# Nanobody binding to HypC

The binder covers a patch of strands and loops on HypC, a bacterial hydrogenase maturation factor, where exposed aliphatic and aromatic side chains lie alongside acidic ones. Every structure and binding outcome here is computed from a model of the interface, and none is measured.

Target sequence: MCLAVPGRILSITGDDPLMRLGRVDFGGILKEINLAYTPEAEVGDHVLVHVGFAITVIDEAEAEKVFSHLRELGELDELTEAEG

Starting nanobody (VHH): EVQLVESGGGLVQPGGSLRLSCAASGFTFDEAMMSWVRQAPGKGLEWVATISDYIPKIDYVDSVKGRFTISRDNAKKSLYLQMNSLRAEDTAVYYCAAVIPTDYYSGDADYYRGQGTLVTVSS

In silico complex, binder last:
Amino acid sequence: MCLAVPGRILSITGDDPLMRLGRVDFGGILKEINLAYTPEAEVGDHVLVHVGFAITVIDEAEAEKVFSHLRELGELDELTEAEG
Amino acid sequence: EVQLVESGGGLVQPGGSLRLSCAASGFTFDEAMMSWVRQAPGKGLEWVATISDYIPKIDYVDSVKGRFTISRDNAKKSLYLQMNSLRAEDTAVYYCAAVIPTDYYSGDADYYRGQGTLVTVSS
């Protein structure tokens, strides 16, 4: 069972649309995320992230609902442990 | 070794249709996110469409929605793009591309792009 966590794209690097990396904000925690599976994503978009990849673009309302649910379950602790 | 070989490009009048094909080898095709990207004369690369089975996804850039259909045949290790209602703005070299994850935990992937096939839409 894989956890997908919403985050907001703050910046994107890469010239090729399929070789882009995004700096993603997960409620104050910043991580570099591979955007190859979301070539349609733009700066400011919300994405669901599984481990090192963004897997889909979601709207702000969906992102808020998912984040709120994860906070209630204590699932956001996994983001702080993902440094390894 | 990875190979991606595009075919099916050519000269067509506005409103016409073409079907592009891409033959793939050298990787686990079923696990790859396959895409078409294009480059119009004097411009940068533009993403056109993506299809992935492992993380199910089919999506298109807005300018081609309703006109282009991406598909794949995993048994033949082939990617397709059906292009209908072609416009002059669709003139470009079209490239088949693959994103091949090397490790899901690290977020690392390999990226490959073929040599391209030229599509010219002209009156």

Numbering is sequential along each chain and follows no antibody scheme. Target residues are marked "target" or "HypC", and all others belong to the binder.

At the start, the binder's CDR1 and CDR2 loops gather around target Y37, and CDR3 reaches target L18, M19, N34 and F53. The framework also takes part, with W47 against target P17, P39 and E40, and R113 in a salt bridge with target D16. Each candidate is made from the parent sequence, the best design so far, and compared with it.

## CDR2 and CDR3 beside target E40 and F53

If K57→H and Y104→E were made, binding would probably be compromised. In the parent sequence, K57 in CDR2 lies against target Y37, hydrogen-bonds to its backbone and forms a salt bridge with target E40, while Y104 in CDR3 rests on target F53. Histidine is shorter than lysine and mostly uncharged, and glutamate has no ring to offer. The candidate cannot be placed reliably on HypC, so its contacts are unknown, and neither change is kept.

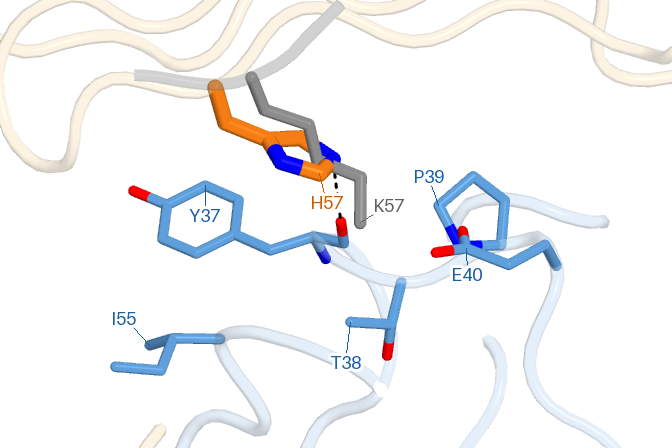
K57→H near target Y37, E40 and I55, with the old side chain in gray, the new one in orange and target residues in blue. Each close-up shows one of several predicted models, with close polar atoms joined by dashes; the text goes by what most predictions agree on, which may be fewer bonds.

If we introduce K57→S and Y104→Q, what we expect to see is looser binding. These neutral, polar replacements remove both the charge facing target E40 and the ring against target F53. Again no dependable complex emerges, and either loss could be responsible. The parent sequence stands.

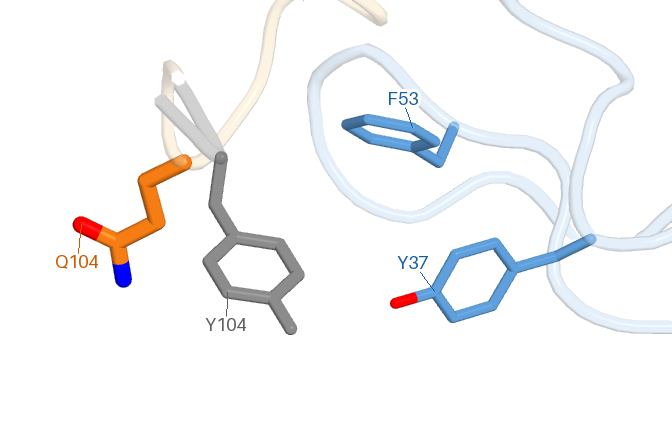
Y104→Q beside target Y37 and F53, with the candidate laid onto the parent's pose.

Predicted binding under D59→E and P101→I is improved. In CDR2, the longer E59 packs against target E40, although their like charges remain close. In CDR3, I101 meets target Y37 and F53 as proline does, and its branched hydrocarbon may fit those rings better. Nearby, M33 shifts from target A36 to target P39, V99 gains target L18, and Y104 leaves target F53. Neither change can be credited alone, and both enter the parent sequence.

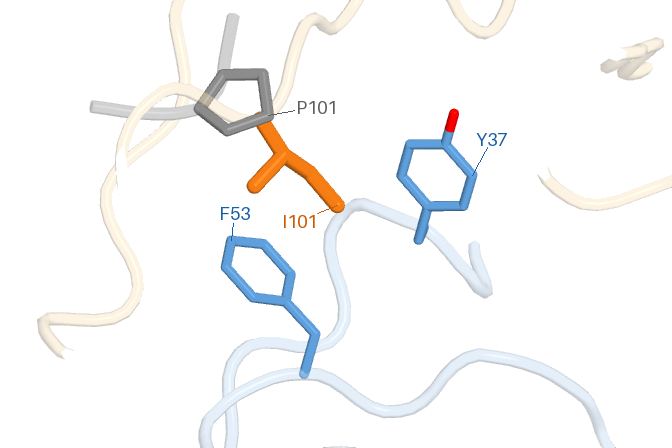
P101→I with target Y37 and F53.

## CDR3 and the target loops

The expected outcome of A97→L and Y111→W is a large loss of binding. At the base of CDR3, A97 only grazes target L18, while Y111 lies against target D16, L18 and M19 and hydrogen-bonds to the aspartate. Both replacements are bulkier and may crowd this area, but there is no trustworthy structure to confirm that. Both are dropped.

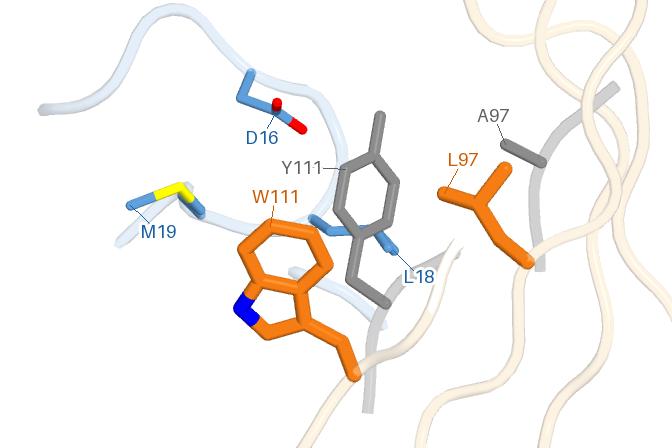
Y111→W and A97→L beside target D16, L18 and M19.

If G107→I were made, binding would probably be weakened. G107 in CDR3 uses its backbone to hydrogen-bond to target N34. Glycine allows backbone shapes that a branched residue resists, so isoleucine may distort the loop or simply lack room. The candidate's position on HypC is uncertain, and glycine stays.

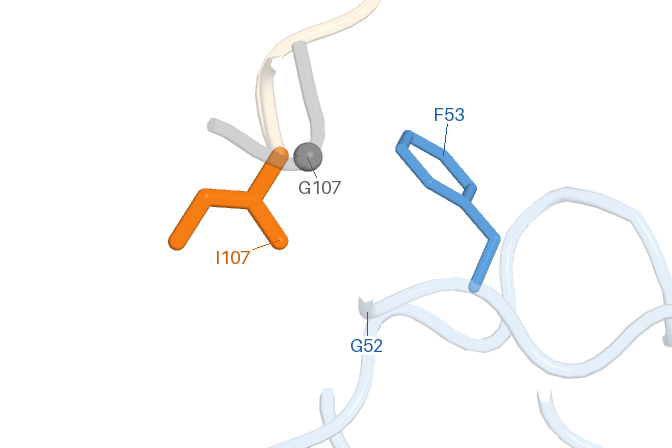
G107→I near target G52 and F53.

If we introduce Y111→S, the prediction is steady binding. Serine still touches target M19 but gives up the hydrogen bond to target D16 and the packing against target D16 and L18. V99 also loses target L18. The tyrosine's contacts therefore seem dispensable, which suggests that added bulk is the trouble with A97→L and Y111→W. With nothing gained, the parent sequence keeps Y111.

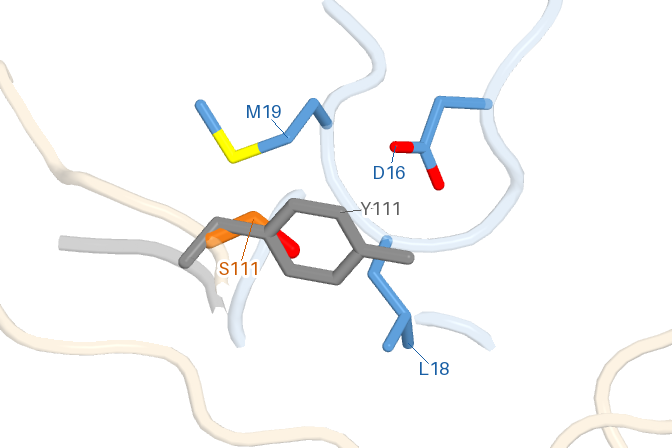
Y111→S with target D16, L18 and M19.

Modelled binding under Y104→E is preserved. Y104 now rests on target H50, whereas glutamate only skims the stretch from target H50 to F53, and V99 again loses target L18. This tolerance points toward K57→H as the costly half of the first candidate, though the parent sequence has changed since then. Y104 is retained.

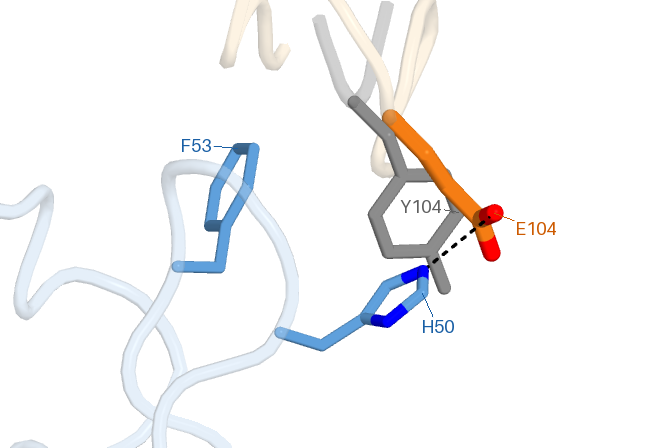
Y104→E beside target H50 and F53.

The computed outcome of M33→F and Y111→F is a loss of binding. In CDR1, F33 keeps methionine's contact with target Y37 but not with target P39. F111 preserves the ring's packing but lacks the hydroxyl that bonds to target D16. V99 gains target A36, and S52 loses a hydrogen bond to target Y37. Since serine is tolerated at 111, the likelier cause is a rigid ring at 33 disturbing the fit around target Y37. The pair is set aside.

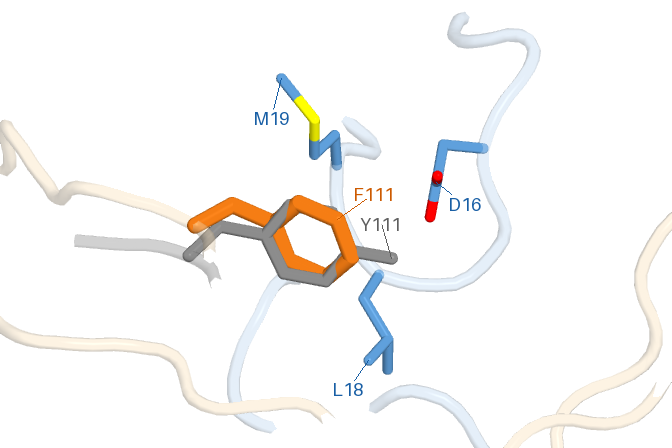
Y111→F with target D16, L18 and M19.

## The surface around target N34, A36 and Y37

If M33→L and A109→Y were made, binding would probably be greatly improved. L33 touches target Y37 and P39, just as methionine does. In CDR3, A109 reaches only target F53, but Y109 spreads across target M19, N34, A36 and F53 and hydrogen-bonds to the backbone of target L18. Y104 gains target V51 and F53, while S35 and V37 lose target L18. A broad ring with a polar tip plausibly explains the gain, although L33 may contribute. Both changes are carried forward.

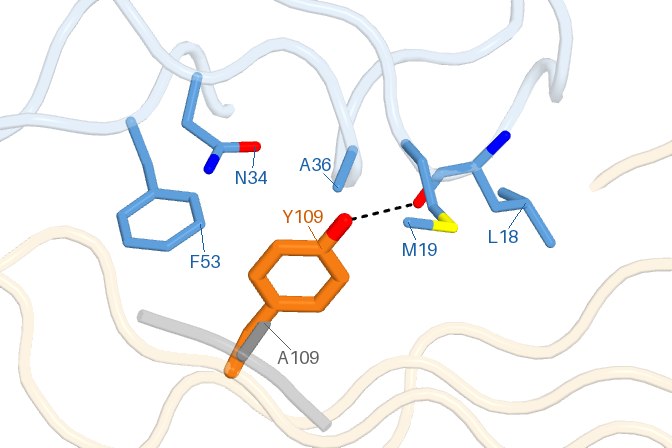
A109→Y among target L18, M19, N34, A36 and F53.

If we introduce L33→P and Y109→A, we can expect much looser binding. Alanine retains only target F53, and proline holds target Y37 but loses target P39, as does T50. S35 and V37 return to target L18 as V99 leaves it, and Y111 moves its hydrogen bond from target D16 to target N34. The result fits an important role for Y109, but proline may also strain CDR1. The parent sequence is unchanged.

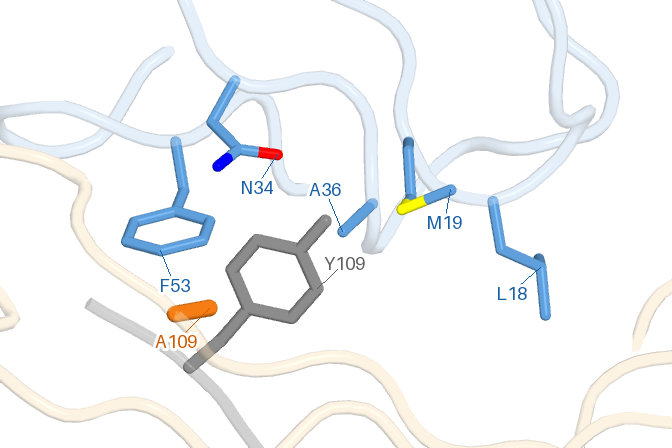
Y109→A among target L18, M19, N34, A36 and F53.

Predicted binding under E59→R and Y109→M is severely impaired. R59 turns a like-charge pairing with target E40 into a salt bridge, but K57 loses its own bridge to that residue and its bond to the backbone of target Y37. M109 touches only target M19 and A36, without tyrosine's hydrogen bond. An attractive new charge pair may thus merely displace an existing one, and here it does not rescue the candidate. Neither change is adopted.

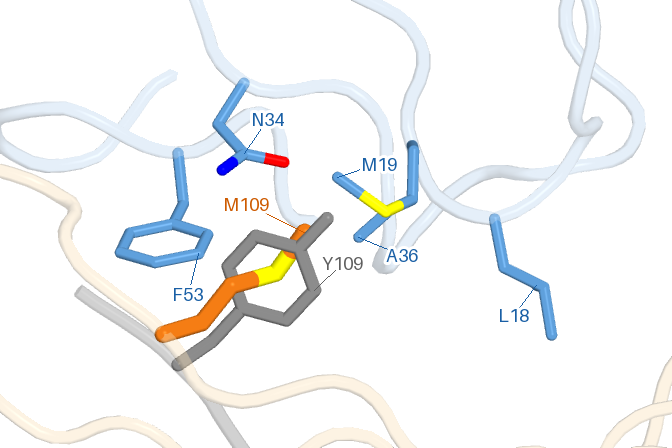
Y109→M with target L18, M19, N34, A36 and F53.

The modelled outcome of Y105→M and Y109→R is a steep loss of binding. In CDR3, Y105 lies against target V51, which methionine hardly reaches. R109 keeps only target F53, suggesting that a long, charged chain is a poor substitute for a ring on this largely nonpolar patch. Y104 also loses target V51 and F53. Both tyrosines stay.

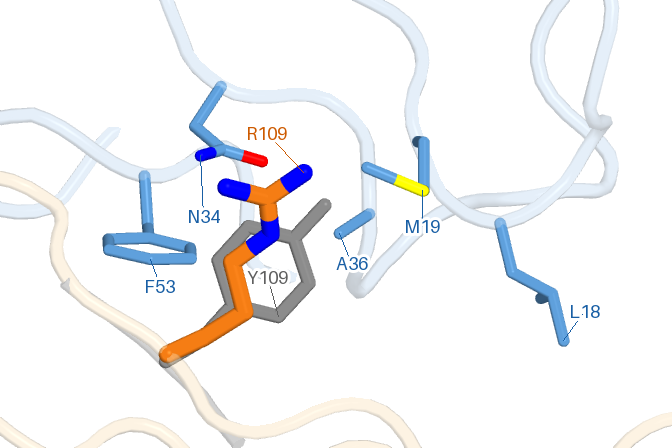
Y109→R with target L18, M19, N34, A36 and F53.

## The rim of the interface and CDR3

If E31→F and Y54→K were made, binding would probably be much the same. Position 31 in CDR1 and position 54 in CDR2 only brush target Y37, before and after. They appear peripheral enough to accept quite different chemistry, and the parent sequence stays as it is.

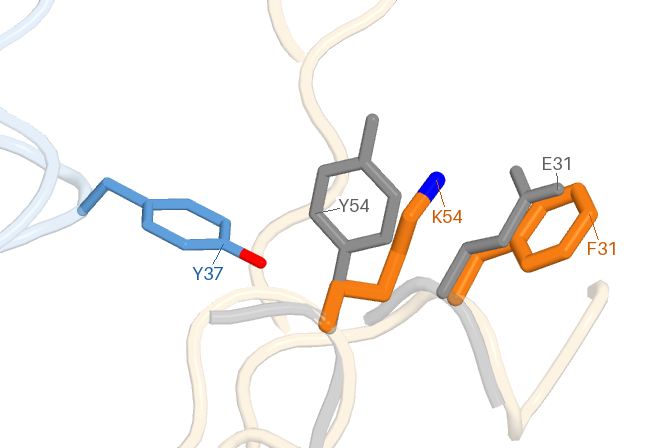
E31→F and Y54→K near target Y37.

If we introduce G107→Q and Y109→N, the prediction is far looser binding. Glutamine adds a side chain where glycine's backbone bonds to target N34, and asparagine is probably too short and polar to span target M19, A36 and F53 as tyrosine does. No reliable arrangement of the complex is found, so both explanations remain inferences. The changes are discarded.

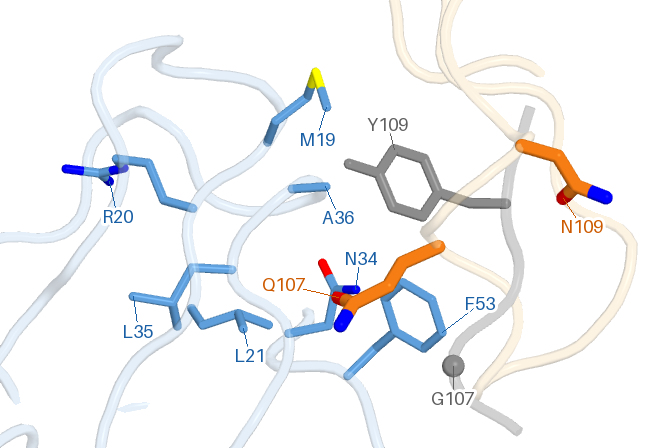
Y109→N and G107→Q near target M19, N34, A36 and F53, with the candidate laid onto the parent's pose.

Computed binding under D103→V is sharply reduced. Either side chain at this CDR3 position makes only glancing contact with target F53, and the contact that disappears is between Y104 and that ring. The contacts do not explain so large an effect. Aspartate may help shape the loop or suit a solvent-facing position, and it is retained.

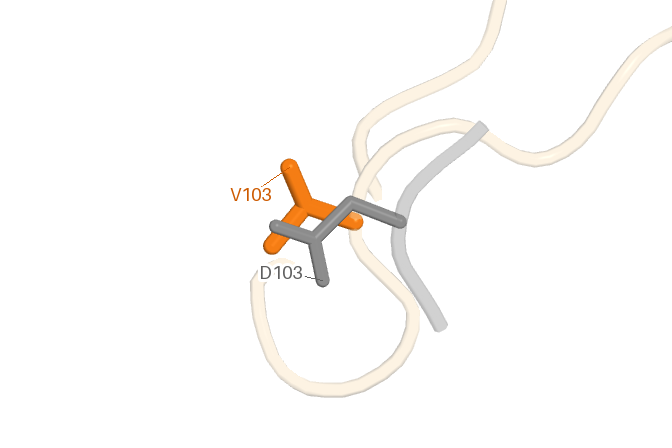
D103→V, with no target residue close enough to be drawn.

## CDR2 and CDR3 around target Y37 and F53

The predicted outcome of S52→D is a gain in binding. In this parent sequence, S52 in CDR2 scarcely meets target Y37. Aspartate packs against it and forms a hydrogen bond, plausibly because a carboxylate is a good acceptor for a tyrosine hydroxyl. Binder I55 also gains target T56. Made alone, this change can be credited with the gain, and it joins the parent sequence.

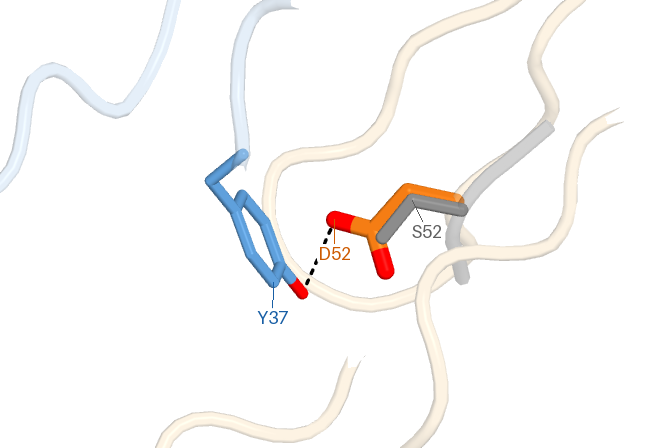
S52→D beside target Y37.

If I55→Y and I101→V were made in the binder, binding would probably suffer. Y55 in CDR2 keeps target Y37 and I55 but loses target T56. V101 still meets target Y37 and F53, with less hydrocarbon to fill the space. Either change could loosen the fit around target Y37, and both isoleucines remain.

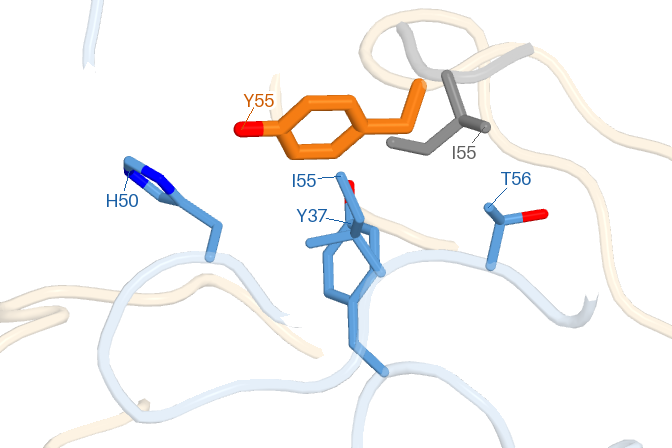
Binder I55→Y with target Y37, H50, I55 and T56.

If we introduce G107→Y, what we expect is much weaker binding. G107 now makes only marginal contact with target N34 and F53, yet the tyrosine candidate has no convincing placement on HypC. Together with G107→I, this suggests that glycine matters for its small size or backbone freedom. It stays in place.

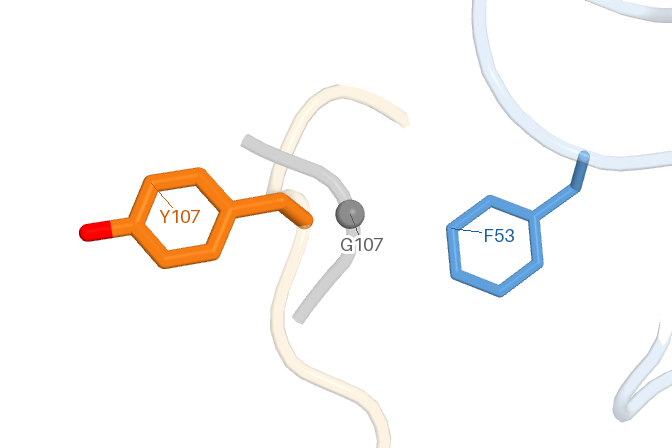
G107→Y near target F53, with the candidate laid onto the parent's pose.

Modelled binding under Y104→T and Y109→I is strongly impaired. Y104 covers target H50, V51 and F53, while threonine reaches only the valine. I109 touches target M19 and F53 but loses target N34 and A36 and the backbone bond to target L18. D52 also parts from target Y37. Given the earlier tolerance of Y104→E, position 109 is the likelier cause, though Y104 is more engaged in this parent sequence. Neither change is kept.

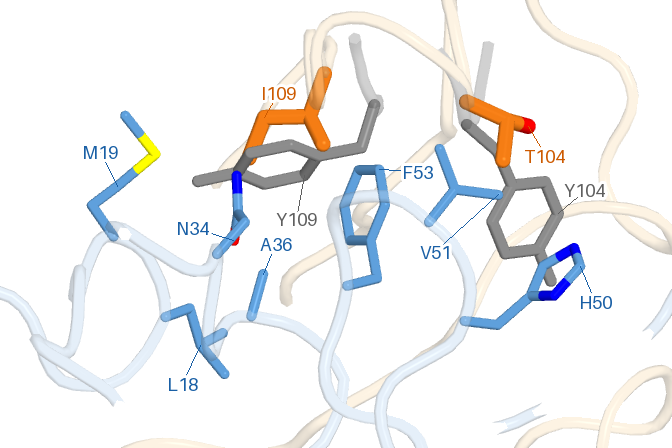
Y109→I and Y104→T with target L18, M19, N34, A36, H50, V51 and F53.

## The whole interface

The best design carries M33→L, S52→D, D59→E, P101→I and A109→Y. It is predicted to bind far better than the starting nanobody, and its interface is modelled with confidence.

Final sequence: EVQLVESGGGLVQPGGSLRLSCAASGFTFDEALMSWVRQAPGKGLEWVATIDDYIPKIEYVDSVKGRFTISRDNAKKSLYLQMNSLRAEDTAVYYCAAVIITDYYSGDYDYYRGQGTLVTVSS

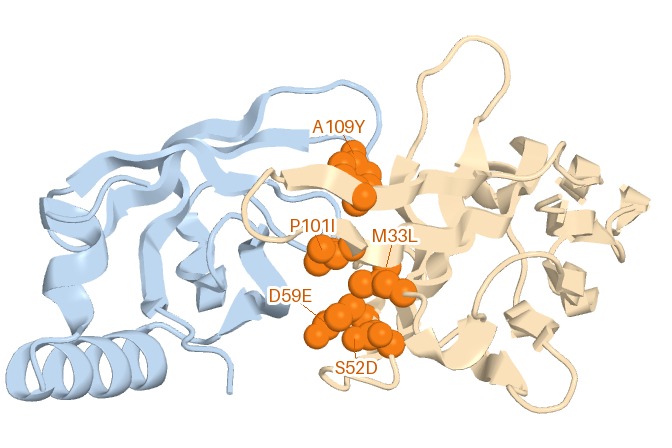
The final complex, with HypC in pale blue, the binder in pale orange and side chains that differ from the start as orange spheres.

The predictions favor a binder that surrounds target Y37 with aliphatic side chains and well-placed polar partners. L33, I55, V99 and I101 supply the packing, D52 supplies a hydrogen bond, and K57 bonds to the target backbone while pairing with target E40. They also favor tyrosine at 109, lying across target N34, A36 and F53 and bonding to the backbone of target L18. Every candidate that replaces it fares far worse, although each carries a second change. W47 and R113 provide framework packing and a salt bridge whose importance is untested.

The predictions also favor keeping G107 and D103, despite how little they touch HypC. Positions 31, 54, 104 and 111 accept some very different side chains, but with no predicted gain. On the less certain evidence of paired changes, the things to avoid are added bulk at 97 and 111 together, phenylalanine or proline at 33, a shorter, uncharged residue at 57, and any new salt bridge that comes at the expense of K57's.